The chemical problem here is holding a mixed surface: a strand edge that offers backbone hydrogen bonds, greasy side chains beside it, and positive charges nearby. The target is a 3-hydroxyacyl-[acyl-carrier-protein] dehydratase from Dyadobacter, possibly just one domain of it, and the binder is a 93-residue minibinder. All structures here are models, and all effects on binding are computed estimates that no experiment has checked.

Target sequence: MNTLLNHLYSIENLAGTDTSLTASIRLNADHAVYLGHFPGNPITPGVVQMDFVKEALQQQLGRKLRMKSMKTCKFLQIVNPTETPVLNLEINFNDGEFLEVSAAGVYGETVYFKMQSSYV

Starting binder: DEDKMRIEYLVPKELAEKFVSYNKKQIAKLLPNLGPEDVKVSAEIENPDFDGEVISEEDKAFVVVEFDKKKLTPENIDQIFSGKGLYLFNFYQ

Folding the sequences together gives this model.
Amino acid sequence: MNTLLNHLYSIENLAGTDTSLTASIRLNADHAVYLGHFPGNPITPGVVQMDFVKEALQQQLGRKLRMKSMKTCKFLQIVNPTETPVLNLEINFNDGEFLEVSAAGVYGETVYFKMQSSYV
Amino acid sequence: DEDKMRIEYLVPKELAEKFVSYNKKQIAKLLPNLGPEDVKVSAEIENPDFDGEVISEEDKAFVVVEFDKKKLTPENIDQIFSGKGLYLFNFYQ
Repeated sequence: MNTLLNHLYSIENLAGTDTSLTASIRLNADHAVYLGHFPGNPITPGVVQMDFVKEALQQQLGRKLRMKSMKTCKFLQIVNPTETPVLNLEINFNDGEFLEVSAAGVYGETVYFKMQSSYV
Repeated sequence: DEDKMRIEYLVPKELAEKFVSYNKKQIAKLLPNLGPEDVKVSAEIENPDFDGEVISEEDKAFVVVEFDKKKLTPENIDQIFSGKGLYLFNFYQ
């Protein structure tokens, strides 16, 4: 059971094709995770950012997904929900034997994370 | 390498050693069935992007957590990325 979607973040403006997806992630800066991570300096955990990608794909494809593998995930800039309340997803995917995914979280000219993953 | 899963954090160089130590401790605590041959934590000054271009930033380094995928069950992968991973993959500032 996912306890992050619609509690820590919400997905807005989801649009896609058979091979691509864009969405906006709105962060809830008041979520209790930020009190512990970290007091006075809220930082979005990496696993939360990975969850943005999975949940957006589930909405686009209309099915549940489970991560099969993660080739790489790069966290390049800190996502502070007060400073960056909205993060945009840019996702390319190929739904073959496995769902193969290349995703980025961006805002303006800044790339906050990139990942390459696959799902069943 | 197709046998590996990599999680990489771009952090200030002066904090890289602390992040390496932190991630080693958290992995040992949360995934006690994995030994040093199953997961490696290191720091890199330069790191290739997905297109082969090198990522390098002044005064920063990548802390890399690399898992041997063959040593992970599908349930381990799910646990790492949905629950226990919350404490493995944070930035420190």

At the outset, the binder's first strand pairs with the target's backbone from Lys71 to Phe75. Its second helix lies against target Met50, Met67 and Met70, and its tail reaches target His37, Val47 and Ile78.

The first design combines Y9V, F19T and G83E, and its interface with the target is predicted to bind better. Binder Val9 keeps the tyrosine's contact with target Phe75, and valine generally suits a strand. Glu83, in a loop, hydrogen-bonds to target Thr3 and touches Leu4, where glycine offered nothing, while position 19 stays off the interface. Binder Phe89 also settles against target Val47 and Met50. The credit can't be divided, and all three edits carry forward as the running best.

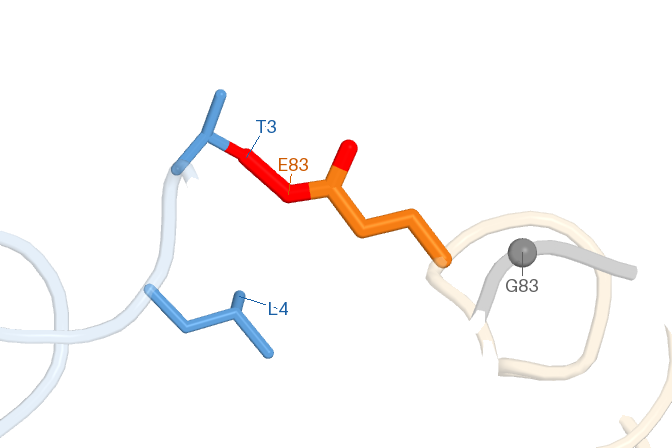
G83E near target Thr3 and Leu4, with the old side chain gray, the new one orange and target residues blue. The close-ups each come from a single predicted structure, whose polar contacts are dashed; the text follows the consensus of the predictions, so the two can differ.

Next come F50E, S82R and L86I, which I read as a predicted loss for binding. The binder's Phe50 loop residue spreads across target Thr72, Lys74, Lys114, Met115 and Gln116. Glutamate keeps only Gln116 and a salt bridge to Lys114, while binder Asp49 loses its own bridge to that lysine. Ile86 keeps leucine's contacts and Arg82 only grazes the target. The lost ring is one suspect, but it isn't tested alone.

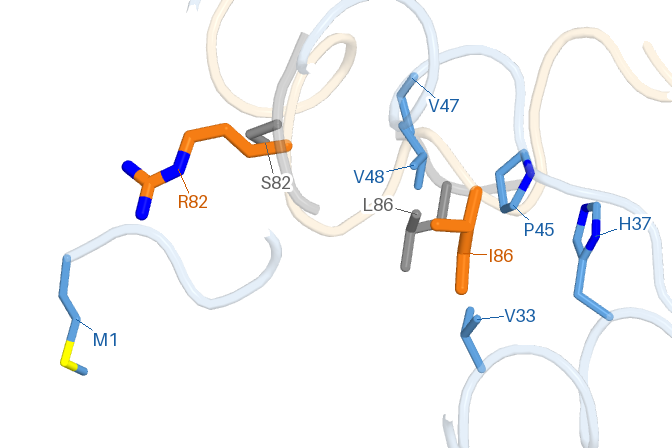
L86I and S82R, with target Met1, Val33, Pro45 and Val47.

F89N alone appears, in the model, to impair binding. The phenylalanine in the binder's tail rests on target Val47, Met50 and Phe75, and asparagine holds none of them. A small polar amide is presumably poor cover for such a greasy patch.

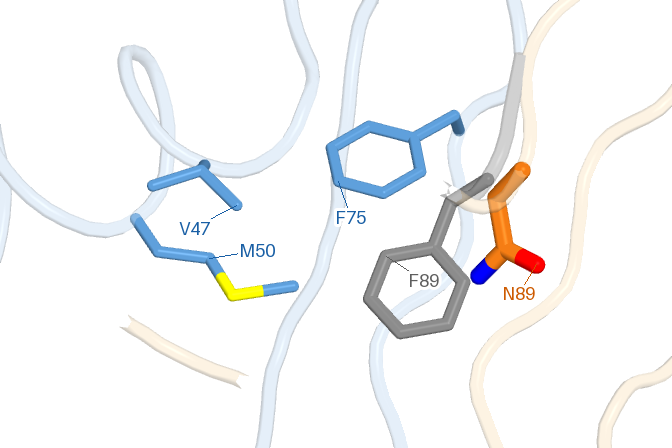
F89N, with target Val47, Met50 and Phe75.

With F50E, N90P and F91M, the interface is predicted to bind about the same. Binder Glu50 keeps only target Gln116, and Pro90 gives up asparagine's hydrogen bond to target His37. Met91 leaves target Ile43 but stretches along Phe75 to Ile78, which may offset those losses and Phe89's reduced contact. The running best stays.

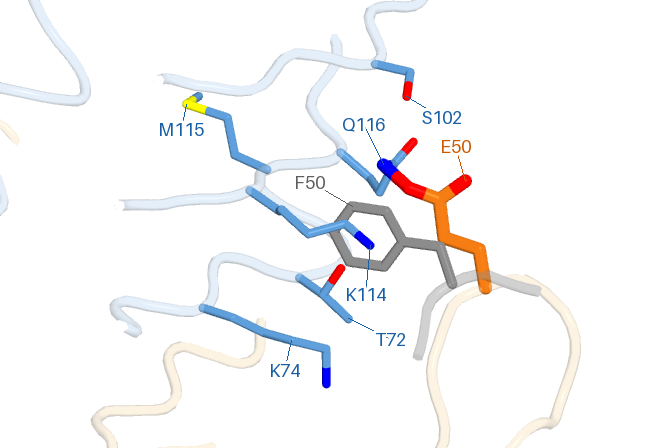
F50E, with target Thr72, Lys74, Lys114 and Gln116.

The way I see the prediction, R6L, F81R and S82M together are a loss. Binder Leu6 preserves the strand pairing, and Met82 makes no lasting contact. On the second helix, Arg81 abandons phenylalanine's place against target Met50, Met67 and Met70 and ends up near target Lys54. Trading hydrophobic contact for like-charge repulsion is the likeliest cost.

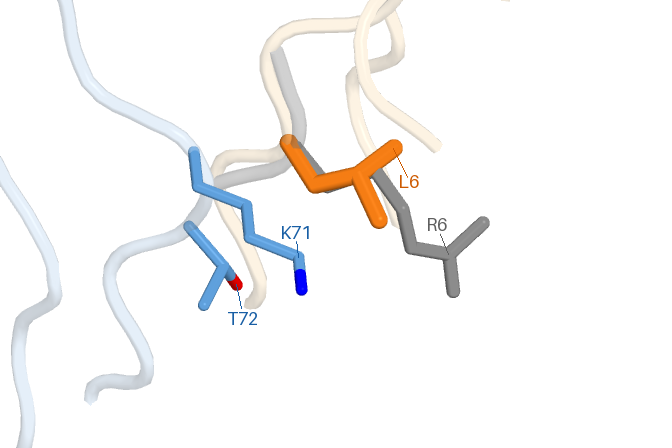
R6L, with target Lys71 and Thr72.

I7Y, K60T and G85M are computed to weaken binding. Binder Ile7 points from the paired strand toward target Met50 and Phe75. Tyrosine swaps Met50 for Cys73, and the backbone bond from binder Arg6 to target Lys71 disappears, so the larger ring may be distorting the pairing. Positions 60 and 85 hardly meet the target before or after.

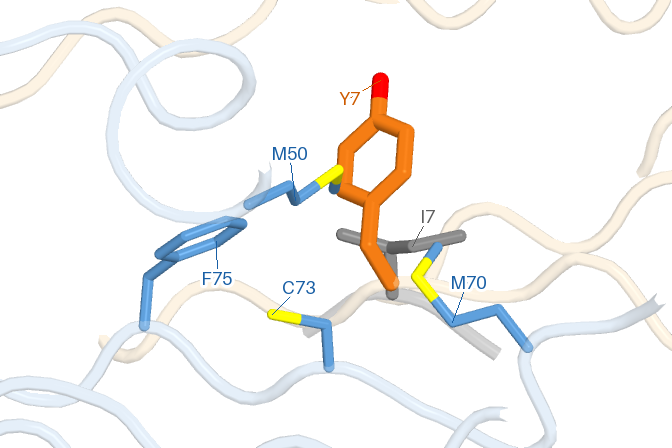
I7Y, with target Met50, Met70, Cys73 and Phe75.

For the E8K, F50L and F91Y design, predicted binding is essentially unchanged. Binder Lys8 keeps its backbone bonds but forfeits glutamate's salt bridge to target Lys74. Leu50 comes away from the target, and Tyr91 retains only target Ile78. New contacts, including a bridge from binder Glu53 to target Lys114, may compensate, though they don't fully explain the tolerance. None of these edits is kept.

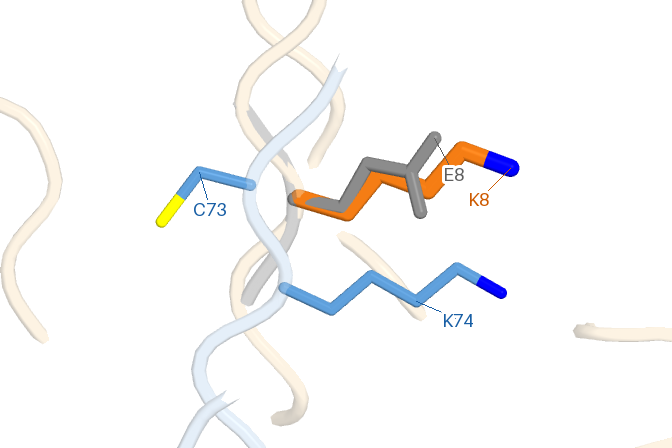
E8K, with target Cys73 and Lys74.

R6L by itself looks to me like a non-event for predicted binding. The binder's bonds to target Lys71 and Cys73 run through the backbone, so leucine makes them just as arginine does. Its added touch on target Thr72 brings no clear benefit, and the running best stands.

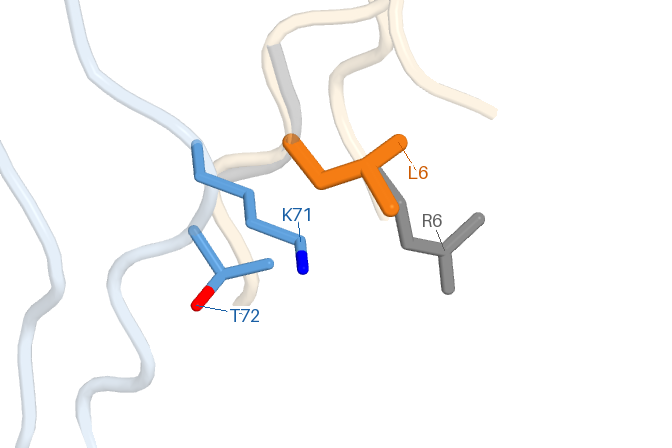
R6L, with target Lys71 and Thr72.

I77N, F81L and N90E appear to impair modeled binding. On the binder's second helix, Asn77 loses isoleucine's contact with target Met67, and Leu81 keeps target Met50 and Met67 but no longer reaches Met70. Glu90 still hydrogen-bonds to target His37. I suspect the polar residue at 77, which leaves a methionine less covered.

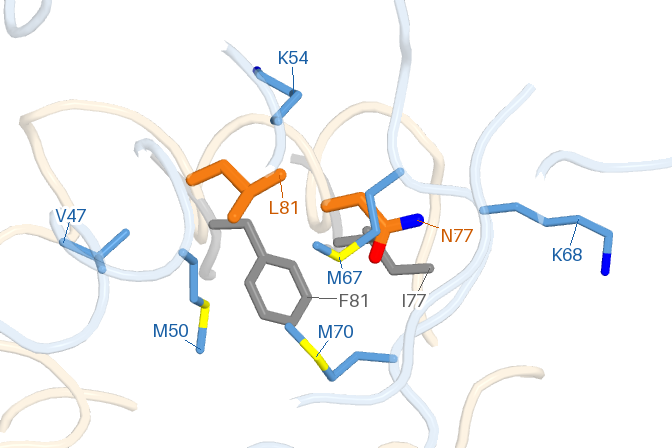
F81L and I77N, with target Met50, Met67, Lys68 and Met70.

With R6L, F81L and F91M, the interface is expected to bind better. Binder Leu6 touches target Thr72, Leu81 lies against target Met50 and Met67, and Met91 keeps Ile78 while releasing Ile43. Binder Ile7 picks up target Met70, which Leu81 has vacated. Since R6L was neutral alone, the gain probably involves the other edits or the combination, though the contacts don't settle it. This becomes the running best.

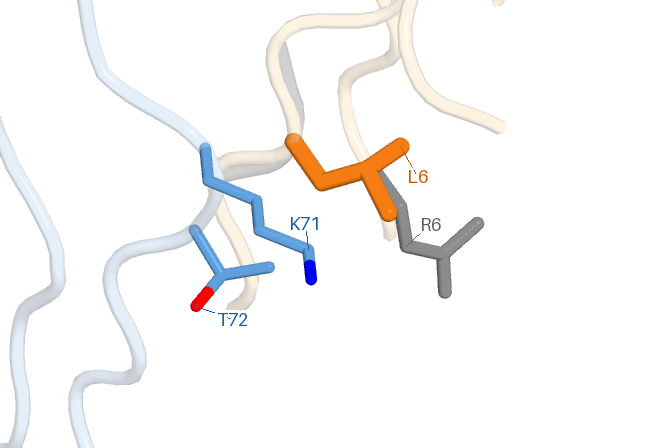
R6L, with target Lys71 and Thr72.

As I read the model, F50W, E83D and F89V are a large loss. No reliable bound arrangement emerges, so there are no new contacts to compare. The edits enlarge the binder ring near target Lys114, shorten the side chain that bonds to target Thr3, and shrink the one covering target Val47, Met50 and Phe75. Any of them could contribute.

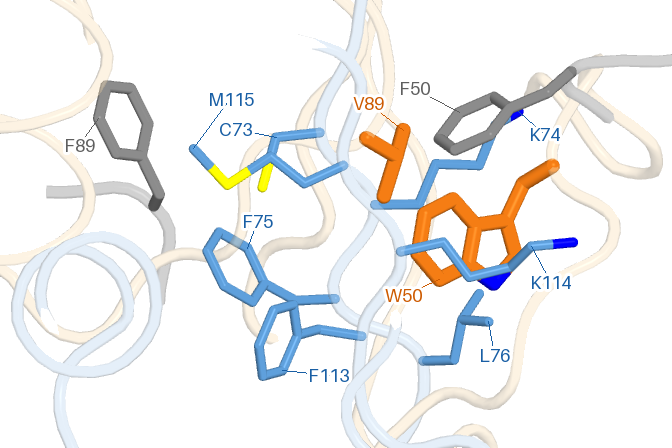
F50W and F89V laid onto the earlier design's pose, with target Lys74, Phe75, Lys114 and Met115.

L6M, F50Y and D78T are predicted to damage binding severely. Binder Met6 keeps its backbone bond to target Cys73 but loses Lys71. Tyr50 touches only target Lys74 and Lys114, and Thr78, on the second helix, drops aspartate's salt bridge to target Arg66. Strand, loop and helix all give something up, so blame is hard to place.

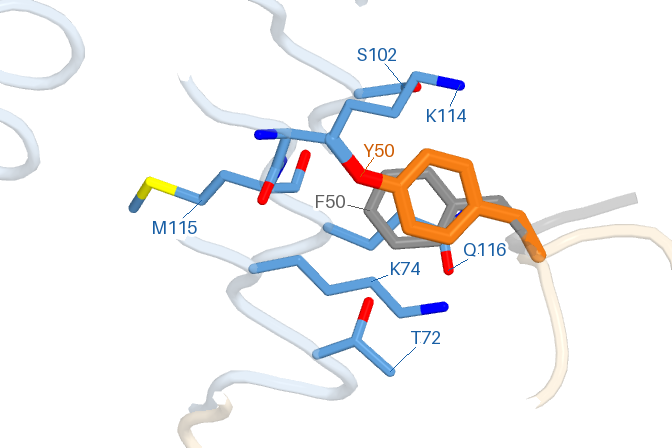
F50Y, with target Thr72, Lys74, Lys114, Met115 and Gln116.

For I80Y, F89W and N90Y, the modeled interface binds far worse. The binder shifts, and none of the new rings holds on to the target. Phe89's hydrophobic contacts go, along with Asn90's bond to target His37 and binder Asp78's bridge to target Arg66. The added bulk may simply not fit the original arrangement.

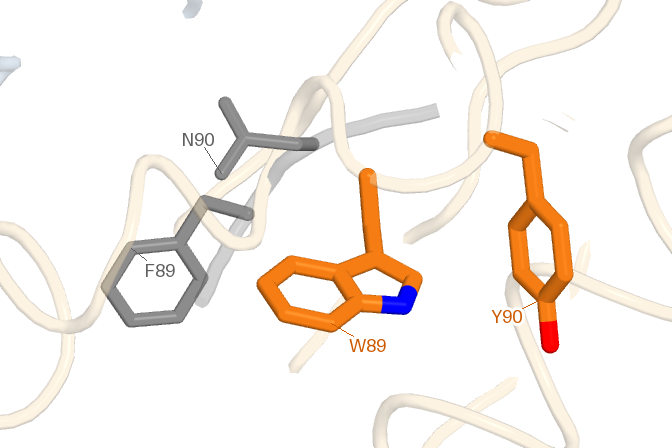
F89W and N90Y, with the old binder laid onto the new pose and no target residue close enough to draw.

I take D78Y, on its own, as a large predicted loss. Tyrosine can't replace the salt bridge to target Arg66 and finds no other partner. Binder Phe89 also slips off target Val47 and Met50, suggesting that the charge pair helps position the helix and the tail after it. That would also fit the earlier design containing D78T.

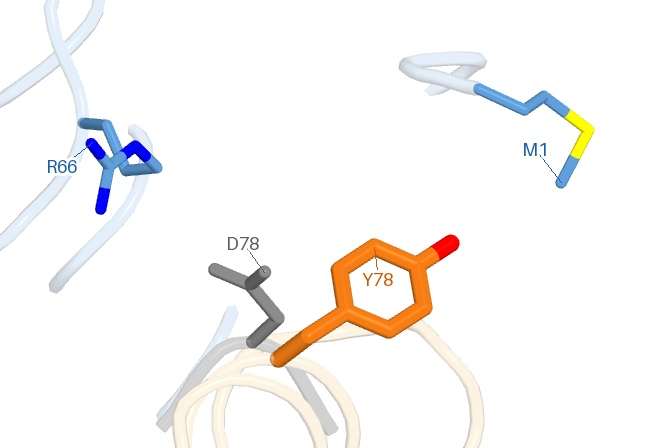
D78Y, with target Met1 and Arg66.

N47S appears to improve binding in the model. On the binder's third strand, serine hydrogen-bonds to target Lys74 just as asparagine does. The shorter side chain may make that bond more comfortably, but the contacts show no difference that explains the gain. The edit joins the running best.

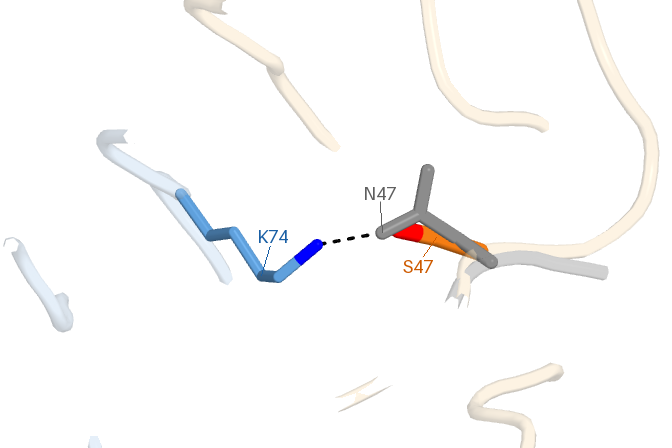
N47S, with target Lys74.

With G52D, V54M and Y92N, the interface is computed to bind worse. Binder Asp52, on the fourth strand, gains salt bridges to target Lys74 and Lys114, Asn92 meets target Phe38, and Met54 stays clear. However, binder Glu8 and Pro48 lose their bonds to Lys74, and Ile7 leaves target Met50. The new acid may be competing for a lysine that already has partners.

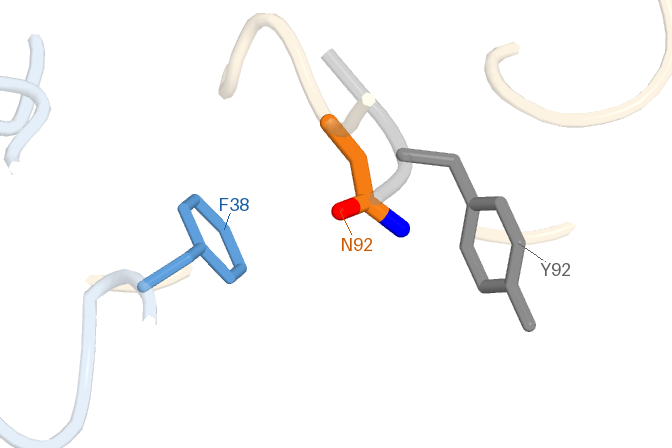
Y92N, with target Phe38.

To my eye, M5Y, L6F and N90L make no real difference to predicted binding. Binder Tyr5 extends methionine's contact with target Met70 to Ser69 and Lys71, while Phe6 preserves the strand pairing. Leu90 trades hydrogen bonds to target His37 and Gly46 for contact with Phe38. The changes seem to balance, and the running best is retained.

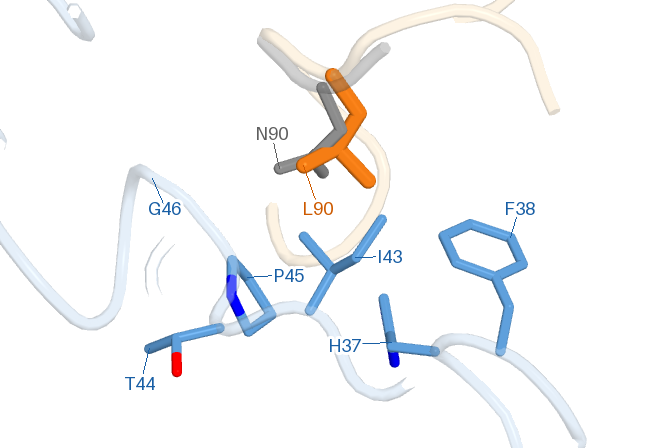
N90L, with target His37, Phe38 and Gly46.

F89N, now made on the updated running best, is predicted to impair binding severely. Asparagine only brushes target Gly46 and Phe75. Binder Ile7 also loses target Met50, and Ile77 loses target Met67, so the ring may support a whole hydrophobic cluster.

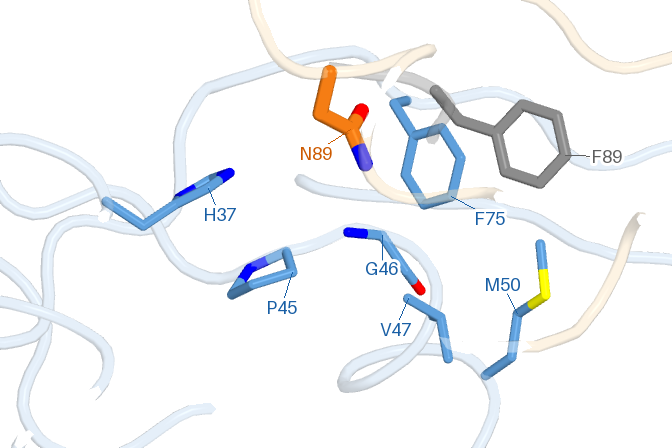
F89N, with target Gly46, Val47, Met50 and Phe75.

For the I77L design, the interface is expected to bind no differently. Leucine sits against target Met67 as isoleucine does, suggesting that either branching pattern serves at this helix position. The edit isn't carried forward.

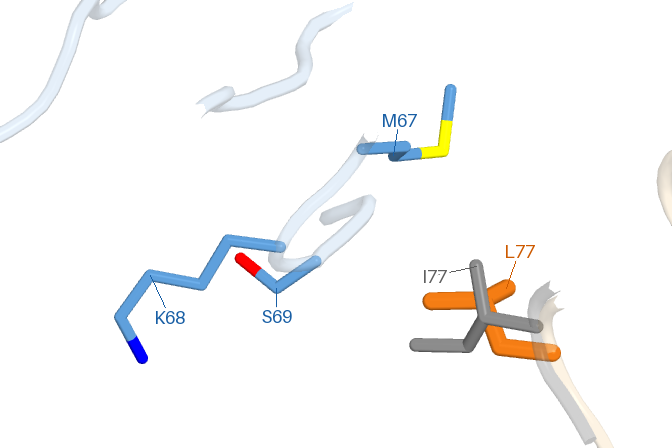
I77L, with target Met67, Lys68 and Ser69.

The best design overall carries R6L, Y9V, F19T, N47S, F81L, G83E and F91M. It is predicted to bind far better than the starting binder, and its interface is modeled with confidence.

Final binder: DEDKMLIEVLVPKELAEKTVSYNKKQIAKLLPNLGPEDVKVSAEIESPDFDGEVISEEDKAFVVVEFDKKKLTPENIDQILSEKGLYLFNMYQ

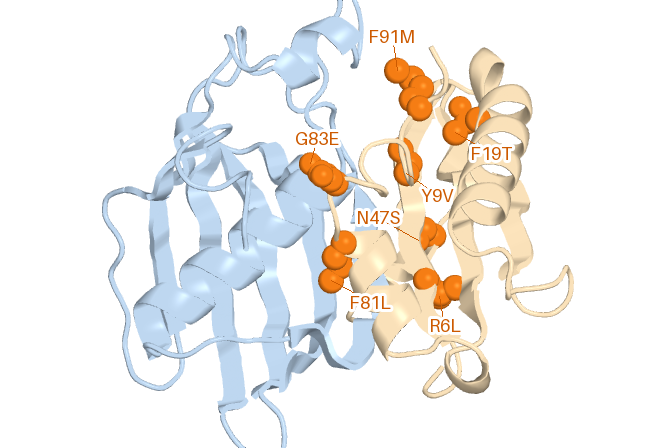
The final complex, with the target pale blue, the binder pale orange and side chains that differ from the start as orange spheres.

The predictions favor a binder that pairs its backbone at positions 6, 8 and 10 with target Lys71, Cys73 and Phe75, with some freedom in the side chain at 6. Beside that strand, they favor hydrophobic cover for the target's Val47, Phe75 and methionines: isoleucine at binder position 7, isoleucine or leucine at 77, leucine at 81 and especially phenylalanine at 89. Among polar residues, the clearest preferences are Asp78 facing target Arg66 and Ser47 facing target Lys74. Binder Phe50 and Asn90 are reasonable to keep, though some designs replace them without a net predicted cost.

The clearest things to avoid are a small polar residue at binder position 89 and giving up the acid at 78. With less certainty, since these edits came in groups, the models also disfavor polar or positive residues facing the target's methionines, larger rings at binder positions 7, 50 and 89, and another acid crowding target Lys74.